A phenylalanine on a helix of the target, an acyl dehydratase from Laceyella, marked the binding site, with leucines nearby and polar and charged residues around them. The binder was a helical minibinder of 70 residues. All structures and binding outcomes described here were computed predictions, and none was measured.

Target sequence: MKADTPVKGVANLRLRDMKSQGKTYETLMLGERIEESKTVERRDVFSYLGSADDLNPLFSQSAYAERTEFEQVVVPPSLLVNWFSALVSMKLPGPGSLVQSMQFDFPAPLFIQEEVVLMLEISDKLDHDKKVKLVAKGMSGDKIVAEGELVVCPPRPLKPLFKDAFENF

Starting binder: HASAEEHFEEGEEFVRVLIAAGNSSGIIRYLAQYREIAPPLSERVARSAIEMEGIKDELRREVIELLLNQ

Structure prediction before any mutation:
């Protein structure tokens, strides 16, 4: 049986603190940033490859990869992009966000069981379209494994549930 | 450098992931590609796949056909 774990350093958790939606354009600030650290596990890479129908032996077969200049299986660069997209979706700006465009470079390869630090930062707010730009960087030790930027549509306030139904009554 | 046993376990792991994803054609393509890279390992993984939990009869038959058409 698991022990109960307190939520945060505060004894109480309010329902509104468990938001279903991220920050809107109006509440996002230049320079807001997040970092998330993870250790790359083979199961996570393989799960991605299976879902993507990506059978590239450089990503999936050590017997192949050992014969390349990389000498071991390489983490697919597209998985790194997927992790940044998930951070946009879940953390900055958060749920309801939609990536409009992205551009990435992958200067160095990432390998299984390496630790990677993923960083996103709001670098610009685009008033005309109500979109934000984020810069992205992935680091593993001293090497840059991903760097780029995203243009993101932040969530808009939700329409009221049942508004039209109540108004018709 | 990974041992033959480690390569075999890796191949088994990927086949199990493809089964869980419902990607039957991916399993056949993976095993066929693996056969070109390291034939004895591919055969060993294919024989293991026939017995894996979650494998459907159609897929099992296709894997057996792949083994017979070496």
């Amino acid at each position: 049986m698991k022990a109960d774990t307190p939520v945060k350093g505060v004894a109480n958790l309010r329902l509104r603190d468990m938001k279903s939606q991220g920050k809107t354009y109006e509440t996002l600030m230049l320079g807001e940033r997040i970092e998330e650290s993870k250790t790359v596990e083979r199961r996570d890479v393989f799960s991605y490859l299976g879902s993507a129908d990506d059978l590239n032996p450089l990503f999936s077969q050590s017997a192949y990869a050992e014969r390349t200049e990389f000498e071991q299986v390489v983490v697919p660069p597209s998985l790194l992009v997927n992790w940044f997209s998930a951070l946009v979706s879940m953390k900055l700006p958060g749920p309801g966000s939609l990536v409009q465009s992205m551009q990435f470079d992958f200067p160095a390869p990432l390998f299984i069981q390496e630790e990677v630090v993923l960083m996103l930062e709001i670098s610009d707010k685009l008033d005309h379209d109500k979109k934000v730009k984020l810069v992205a960087k992935g680091m593993s030790g001293d090497k840059i494994v991903a760097e780029g930027e995203l243009v993101v549509c932040p969530p808009r306030p939700l329409k009221p549930l049942f508004k039209d139904a109540f108004e018709n009554f | 450098h990974a041992s033959a046993e480690e390569h075999f376990e890796e191949g088994e792991e990927f086949v199990r992931v493809l089964i869980a994803a419902g990607n039957s054609s991916g399993i056949i393509r993976y095993l066929a590609q693996y056969r070109e890279i390291a034939p004895p390992l591919s055969e060993r993984v294919a024989r293991s796949a026939i017995e894996m939990e979650g494998i459907k009869d159609e897929l099992r038959r296709e894997v057996i056909e792949l083994l017979l058409n070496q």

That phenylalanine, the target's Phe46, met Glu10, Glu13, Phe14 and Val17 of the binder's first helix, while the second helix lay along the target's stretch from Asp53 to Arg67. Each variant carried one edit to the binder and was compared with the baseline, the best design up to that point.

## Isoleucine at 17

With isoleucine in place of Val17, predicted affinity came out about even with the baseline. Valine touched the target's Phe46, and the longer isoleucine also reached Arg43 and Ser47. The wider contact brought no evident benefit, so valine stayed.

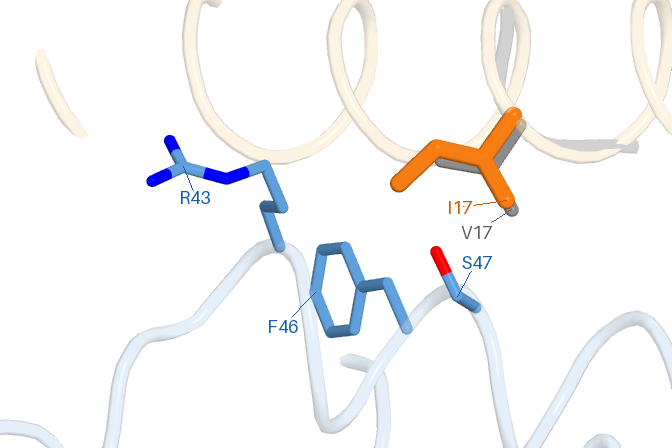
Isoleucine (orange) in place of Val17 (gray), with the target's Arg43, Phe46 and Ser47 in blue. Here and below, any dashes link polar atoms that lie close in one sampled model; only those that persist from model to model count as bonds in the text.

## Leucine at 15

With leucine in place of Val15, the target was predicted to be engaged about as well as before. Neither side chain made steady contact with the target from this first-helix position, and the edit was dropped.

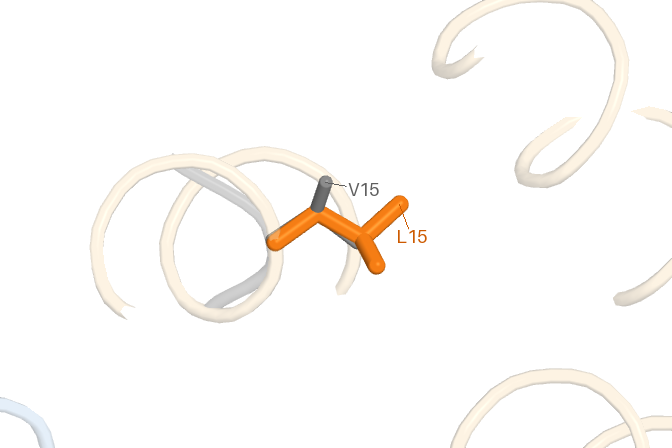
Leucine in place of Val15, with no target residue close enough to draw.

## Arginine at 2

Arginine in place of Ala2 made little difference to modelled binding and was not kept. This loop residue exchanged a backbone hydrogen bond to the target's Glu66 for a hydrogen bond to Ser62. It also brought a positive charge near the target's Arg42, which may have offset any gain.

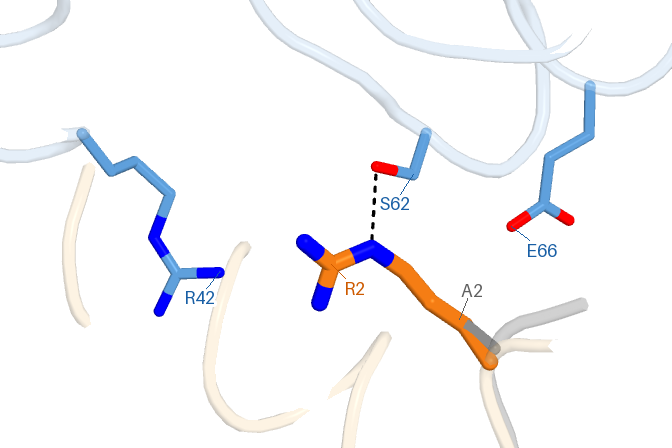
Arginine in place of Ala2, with the target's Arg42, Ser62 and Glu66.

## Glutamine at 37

For predicted binding, glutamine in place of Ile37 was detrimental. From the second helix, isoleucine rested against the target's Pro57, Ala63 and Tyr64, and its backbone hydrogen-bonded to Arg67. A polar amide probably suited that largely nonpolar patch poorly, although the variant could not be placed reliably enough to read its contacts.

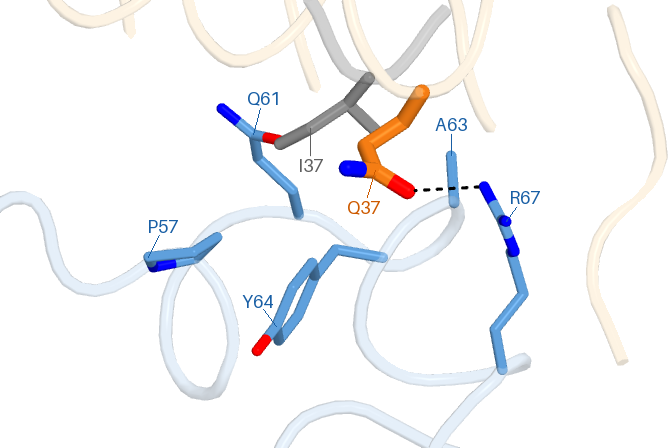
Glutamine in place of Ile37, with the target's Pro57, Ala63, Tyr64 and Arg67.

## Serine at 2

The computed affinity of the variant with serine in place of Ala2 roughly matched the baseline. Serine preserved the backbone hydrogen bond to the target's Glu66 and added another through its hydroxyl. Such bonds often earn little where water competes for them, and alanine stayed.

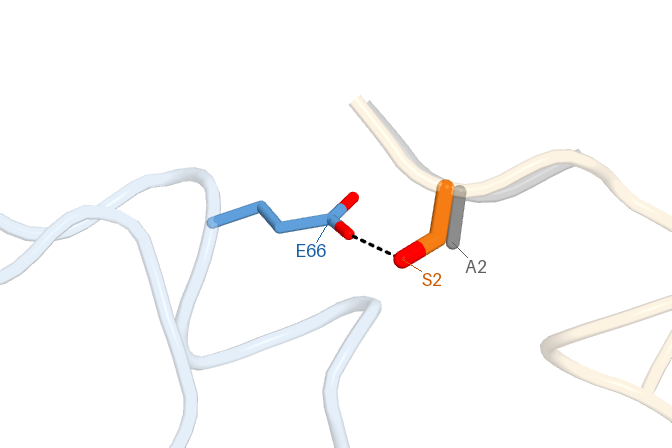
Serine in place of Ala2, with the target's Glu66.

## Lysine at 7

With lysine in place of His7, the target was predicted to be engaged far better, and this variant became the baseline. Both residues lay against the target's Ser62 and Ala63, but histidine's hydrogen bond to Glu66 became a salt bridge. Lysine's reach and dependable positive charge probably made it the better partner for that carboxylate. Further along the first helix, the binder's Glu13 also settled against the target's Arg42.

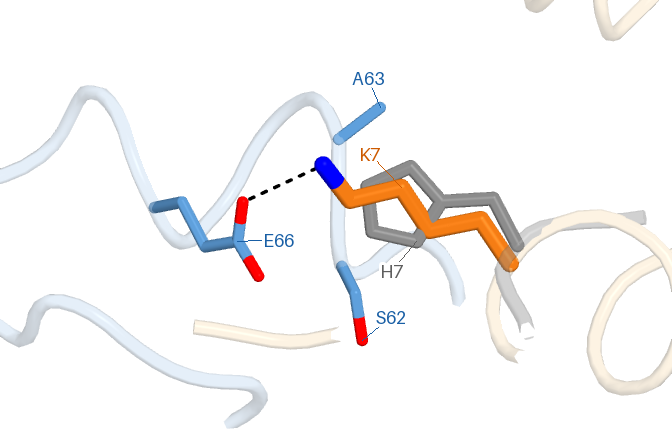
Lysine in place of His7, with the target's Ser62, Ala63 and Glu66.

## Leucine at 49

Leucine in place of Ala49 left modelled binding essentially unchanged and was set aside. Neither residue had lasting contact with the target from this position on the third helix.

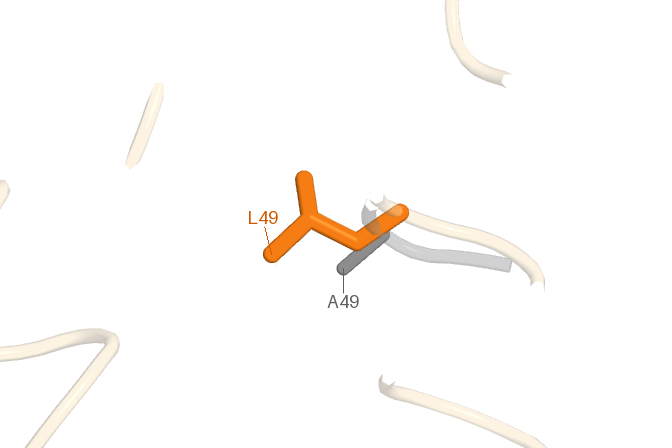
Leucine in place of Ala49, with no target residue near enough to show.

## Leucine at 14

As far as predicted binding went, leucine in place of Phe14 was harmful. The aromatic ring spanned the target's Phe46, Leu49, Leu55 and Ser60, whereas leucine reached only Phe46. The binder's Leu18 picked up contact with the target's Leu55, but its Arg29 and Gln33 lost theirs. The smaller side chain apparently could not cover this hydrophobic patch.

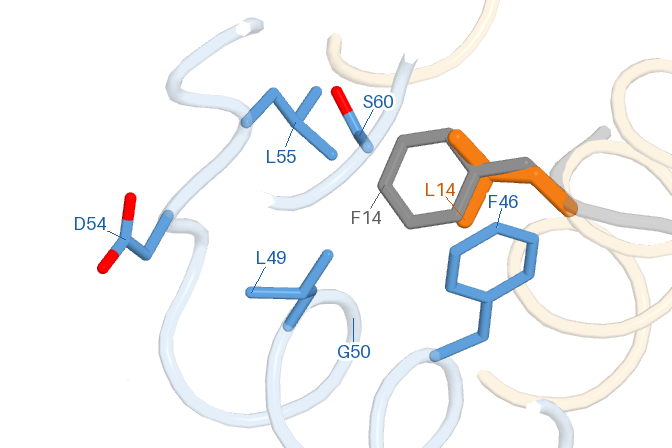
Leucine in place of Phe14, with the target's Phe46, Leu49, Leu55 and Ser60.

## Phenylalanine at 10

With phenylalanine in place of Glu10, expected affinity fell far behind the baseline. Glutamate nestled among the target's Arg42, Phe46, Gln61 and Ser62, hydrogen-bonding to both the backbone and the side chain of Ser62. The ring still touched Arg42 and Phe46 and newly reached the target's Ser60, Val73 and Ile112, while the binder's Tyr30 and Ile37 gained contacts too. None of this seemed to repay the lost bonds to Ser62.

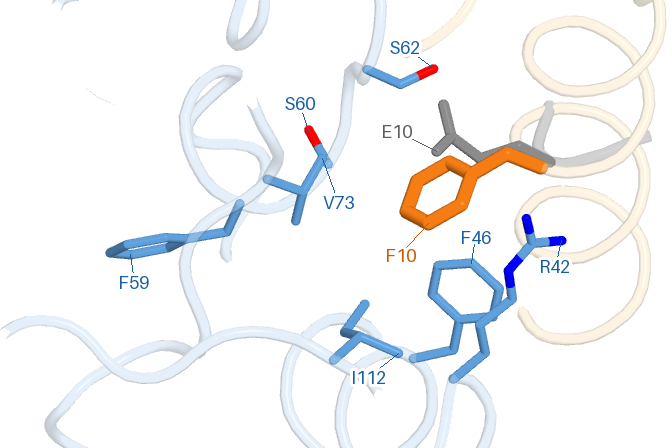
Phenylalanine in place of Glu10, with the target's Arg42, Phe46, Ser60, Ser62, Val73 and Ile112.

## Tyrosine at 26

With tyrosine in place of Gly26, the target was engaged less well in the prediction. Glycine, on the second helix, only grazed the target's Leu55, while tyrosine leaned on both Asp53 and Leu55. The binder's Asn23 gained a hydrogen bond to the backbone of the target's Gly50, but the binder's Arg29 lost its salt bridge to Asp53 and its contact with Leu55. The ring appeared to displace a more useful neighbour.

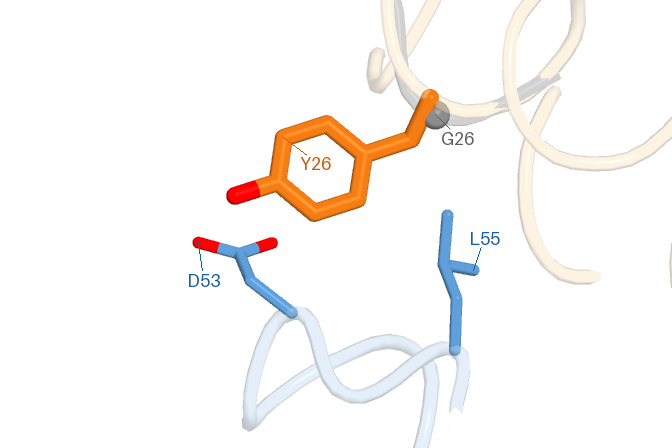
Tyrosine in place of Gly26, with the target's Asp53 and Leu55.

## Valine at 14

Valine in place of Phe14 made modelled binding far worse. Like leucine, it held the target's Phe46 but gave up Leu49, Leu55 and Ser60, and the binder's Gln33 again lost its hydrogen bond to the Leu55 backbone. New contacts from the binder's Leu18 and Tyr30 did not compensate. The decline from phenylalanine through leucine to valine suggested that this position needed bulk.

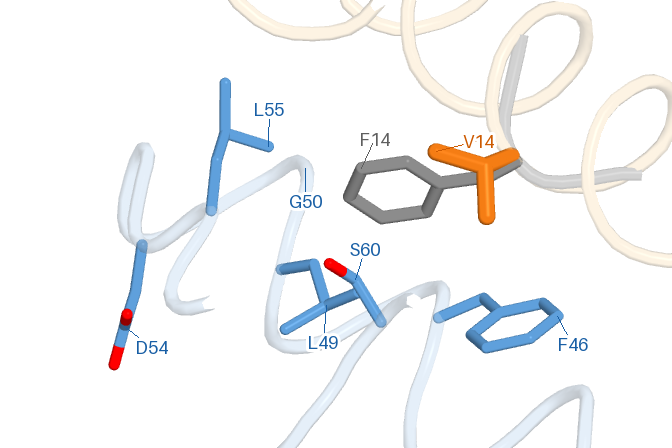
Valine in place of Phe14, with the target's Phe46, Leu49, Leu55 and Ser60.

## Tyrosine at 9

For predicted binding, tyrosine in place of Glu9 was neutral, so glutamate stayed. Either first-helix residue merely brushed the target's Arg42. The binder's Glu13 lost its close packing against that arginine at no apparent cost.

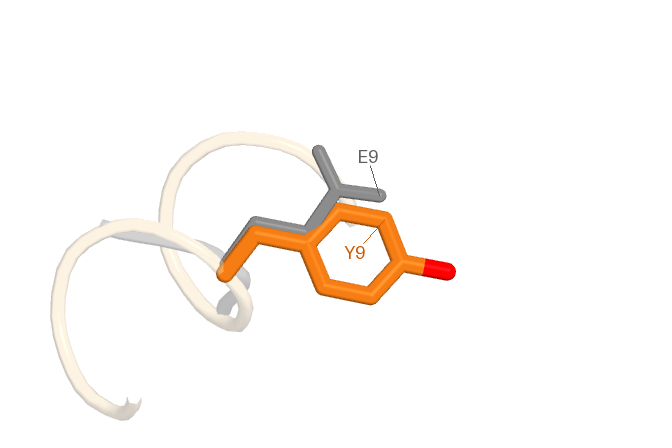
Tyrosine in place of Glu9, with no target residue close enough to draw.

## Glutamine at 10

The computed affinity of the variant with glutamine in place of Glu10 came out behind the baseline. Despite its similar shape, glutamine retained only contact with the target's Arg42 and a hydrogen bond to the Ser62 side chain. A carboxylate, which accepts hydrogen bonds through both oxygens, was probably better able to hold the serine's backbone as well.

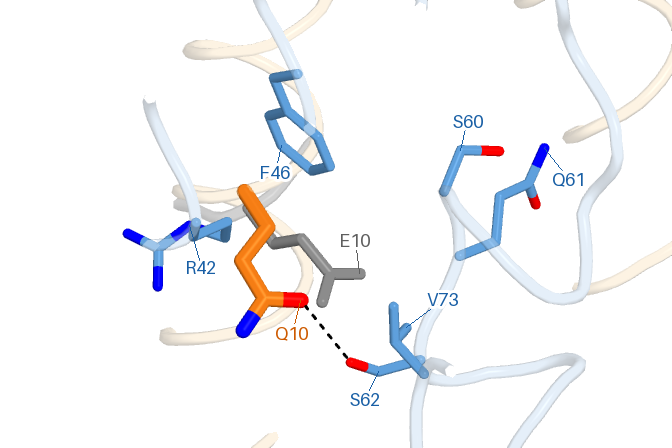
Glutamine in place of Glu10, with the target's Arg42, Phe46, Gln61 and Ser62.

## Serine at 10

With serine in place of Glu10, the target was predicted to be engaged far worse. Serine touched only the target's Arg42 and seemed too short to bond with Ser62. The replacements here fitted one reading: losing part of the hydrogen bonding to Ser62 was costly, and losing all of it much more so.

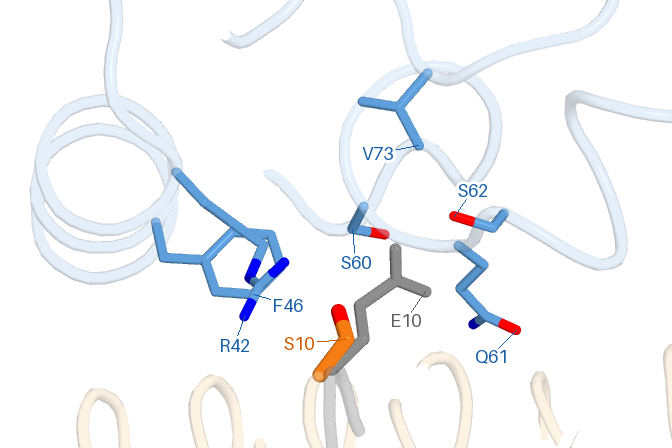
Serine in place of Glu10, with the target's Arg42, Phe46, Gln61 and Ser62.

## Glutamine at 34

Glutamine in place of Tyr34 improved modelled binding and joined Lys7 in the baseline. Both side chains lay against the target's Gln61 from the second helix, so the contacts did not explain the gain.

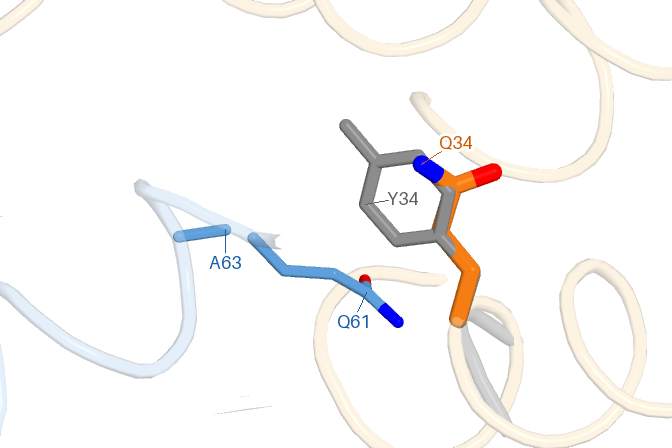
Glutamine in place of Tyr34, with the target's Gln61 and Ala63.

## Valine at 37

For expected binding, valine in place of Ile37 was detrimental. Valine preserved the baseline's contacts with the target's Ala63 and Tyr64 and even added a backbone hydrogen bond to Arg67. No lost contact accounted for the result, though the shorter side chain may have filled the patch less snugly.

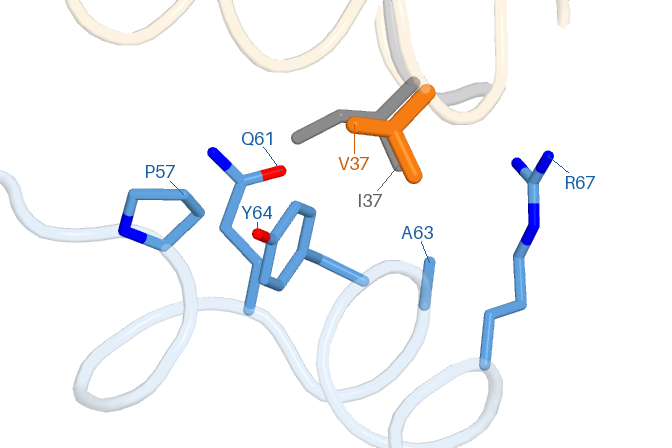
Valine in place of Ile37, with the target's Ala63, Tyr64 and Arg67.

## Alanine at 17

With alanine in place of Val17, predicted affinity came out ahead of the baseline, and the edit was kept. Alanine still touched the target's Phe46. The binder's Ala21 now met the target's Gly50, and the binder's Asn23 hydrogen-bonded to that glycine's backbone. Isoleucine's extra bulk had brought nothing here, whereas a smaller residue may have let this end of the helix sit closer.

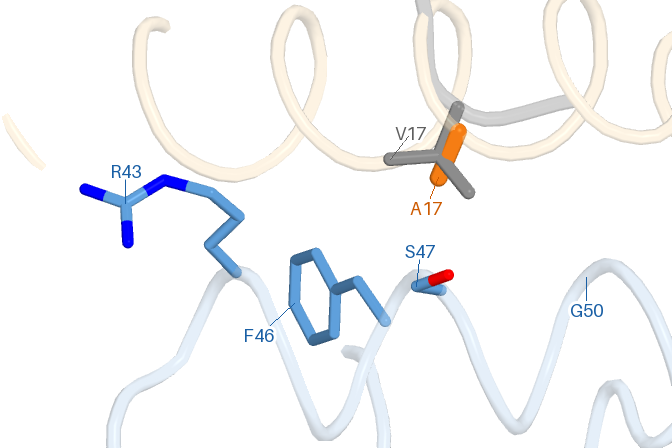
Alanine in place of Val17, with the target's Arg43, Phe46, Ser47 and Gly50.

## What the target wanted

The best design combined lysine in place of His7, alanine in place of Val17 and glutamine in place of Tyr34. It was predicted to bind far better than the start, with a confidently modelled interface.

Final binder: HASAEEKFEEGEEFVRALIAAGNSSGIIRYLAQQREIAPPLSERVARSAIEMEGIKDELRREVIELLLNQ

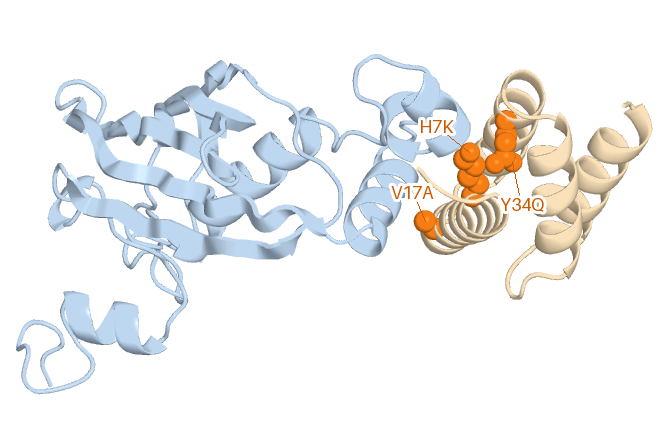
The final complex, with the target in pale blue, the binder in pale orange and the side chains that differ from the start as orange spheres.

On the binder's first helix, the predictions favored lysine at 7 to pair with the target's Glu66, glutamate at 10 to hydrogen-bond with its Ser62, a large aromatic ring at 14 to span its Phe46, Leu49 and Leu55, and a small residue at 17. On the second helix, they favored glutamine over tyrosine at 34, isoleucine at 37 against the target's Ala63 and Tyr64, and room for Arg29 to reach the target's Asp53.

They argued against shrinking the binder's side chains at 14 or 37, making 37 polar, giving up the carboxylate at 10, or placing a bulky ring at 26. The edits tried at 2, 9, 15 and 49 mattered little. Overall, predicted binding seemed to depend more on matching charge, hydrogen bonding and size to each patch than on simply touching more of the target.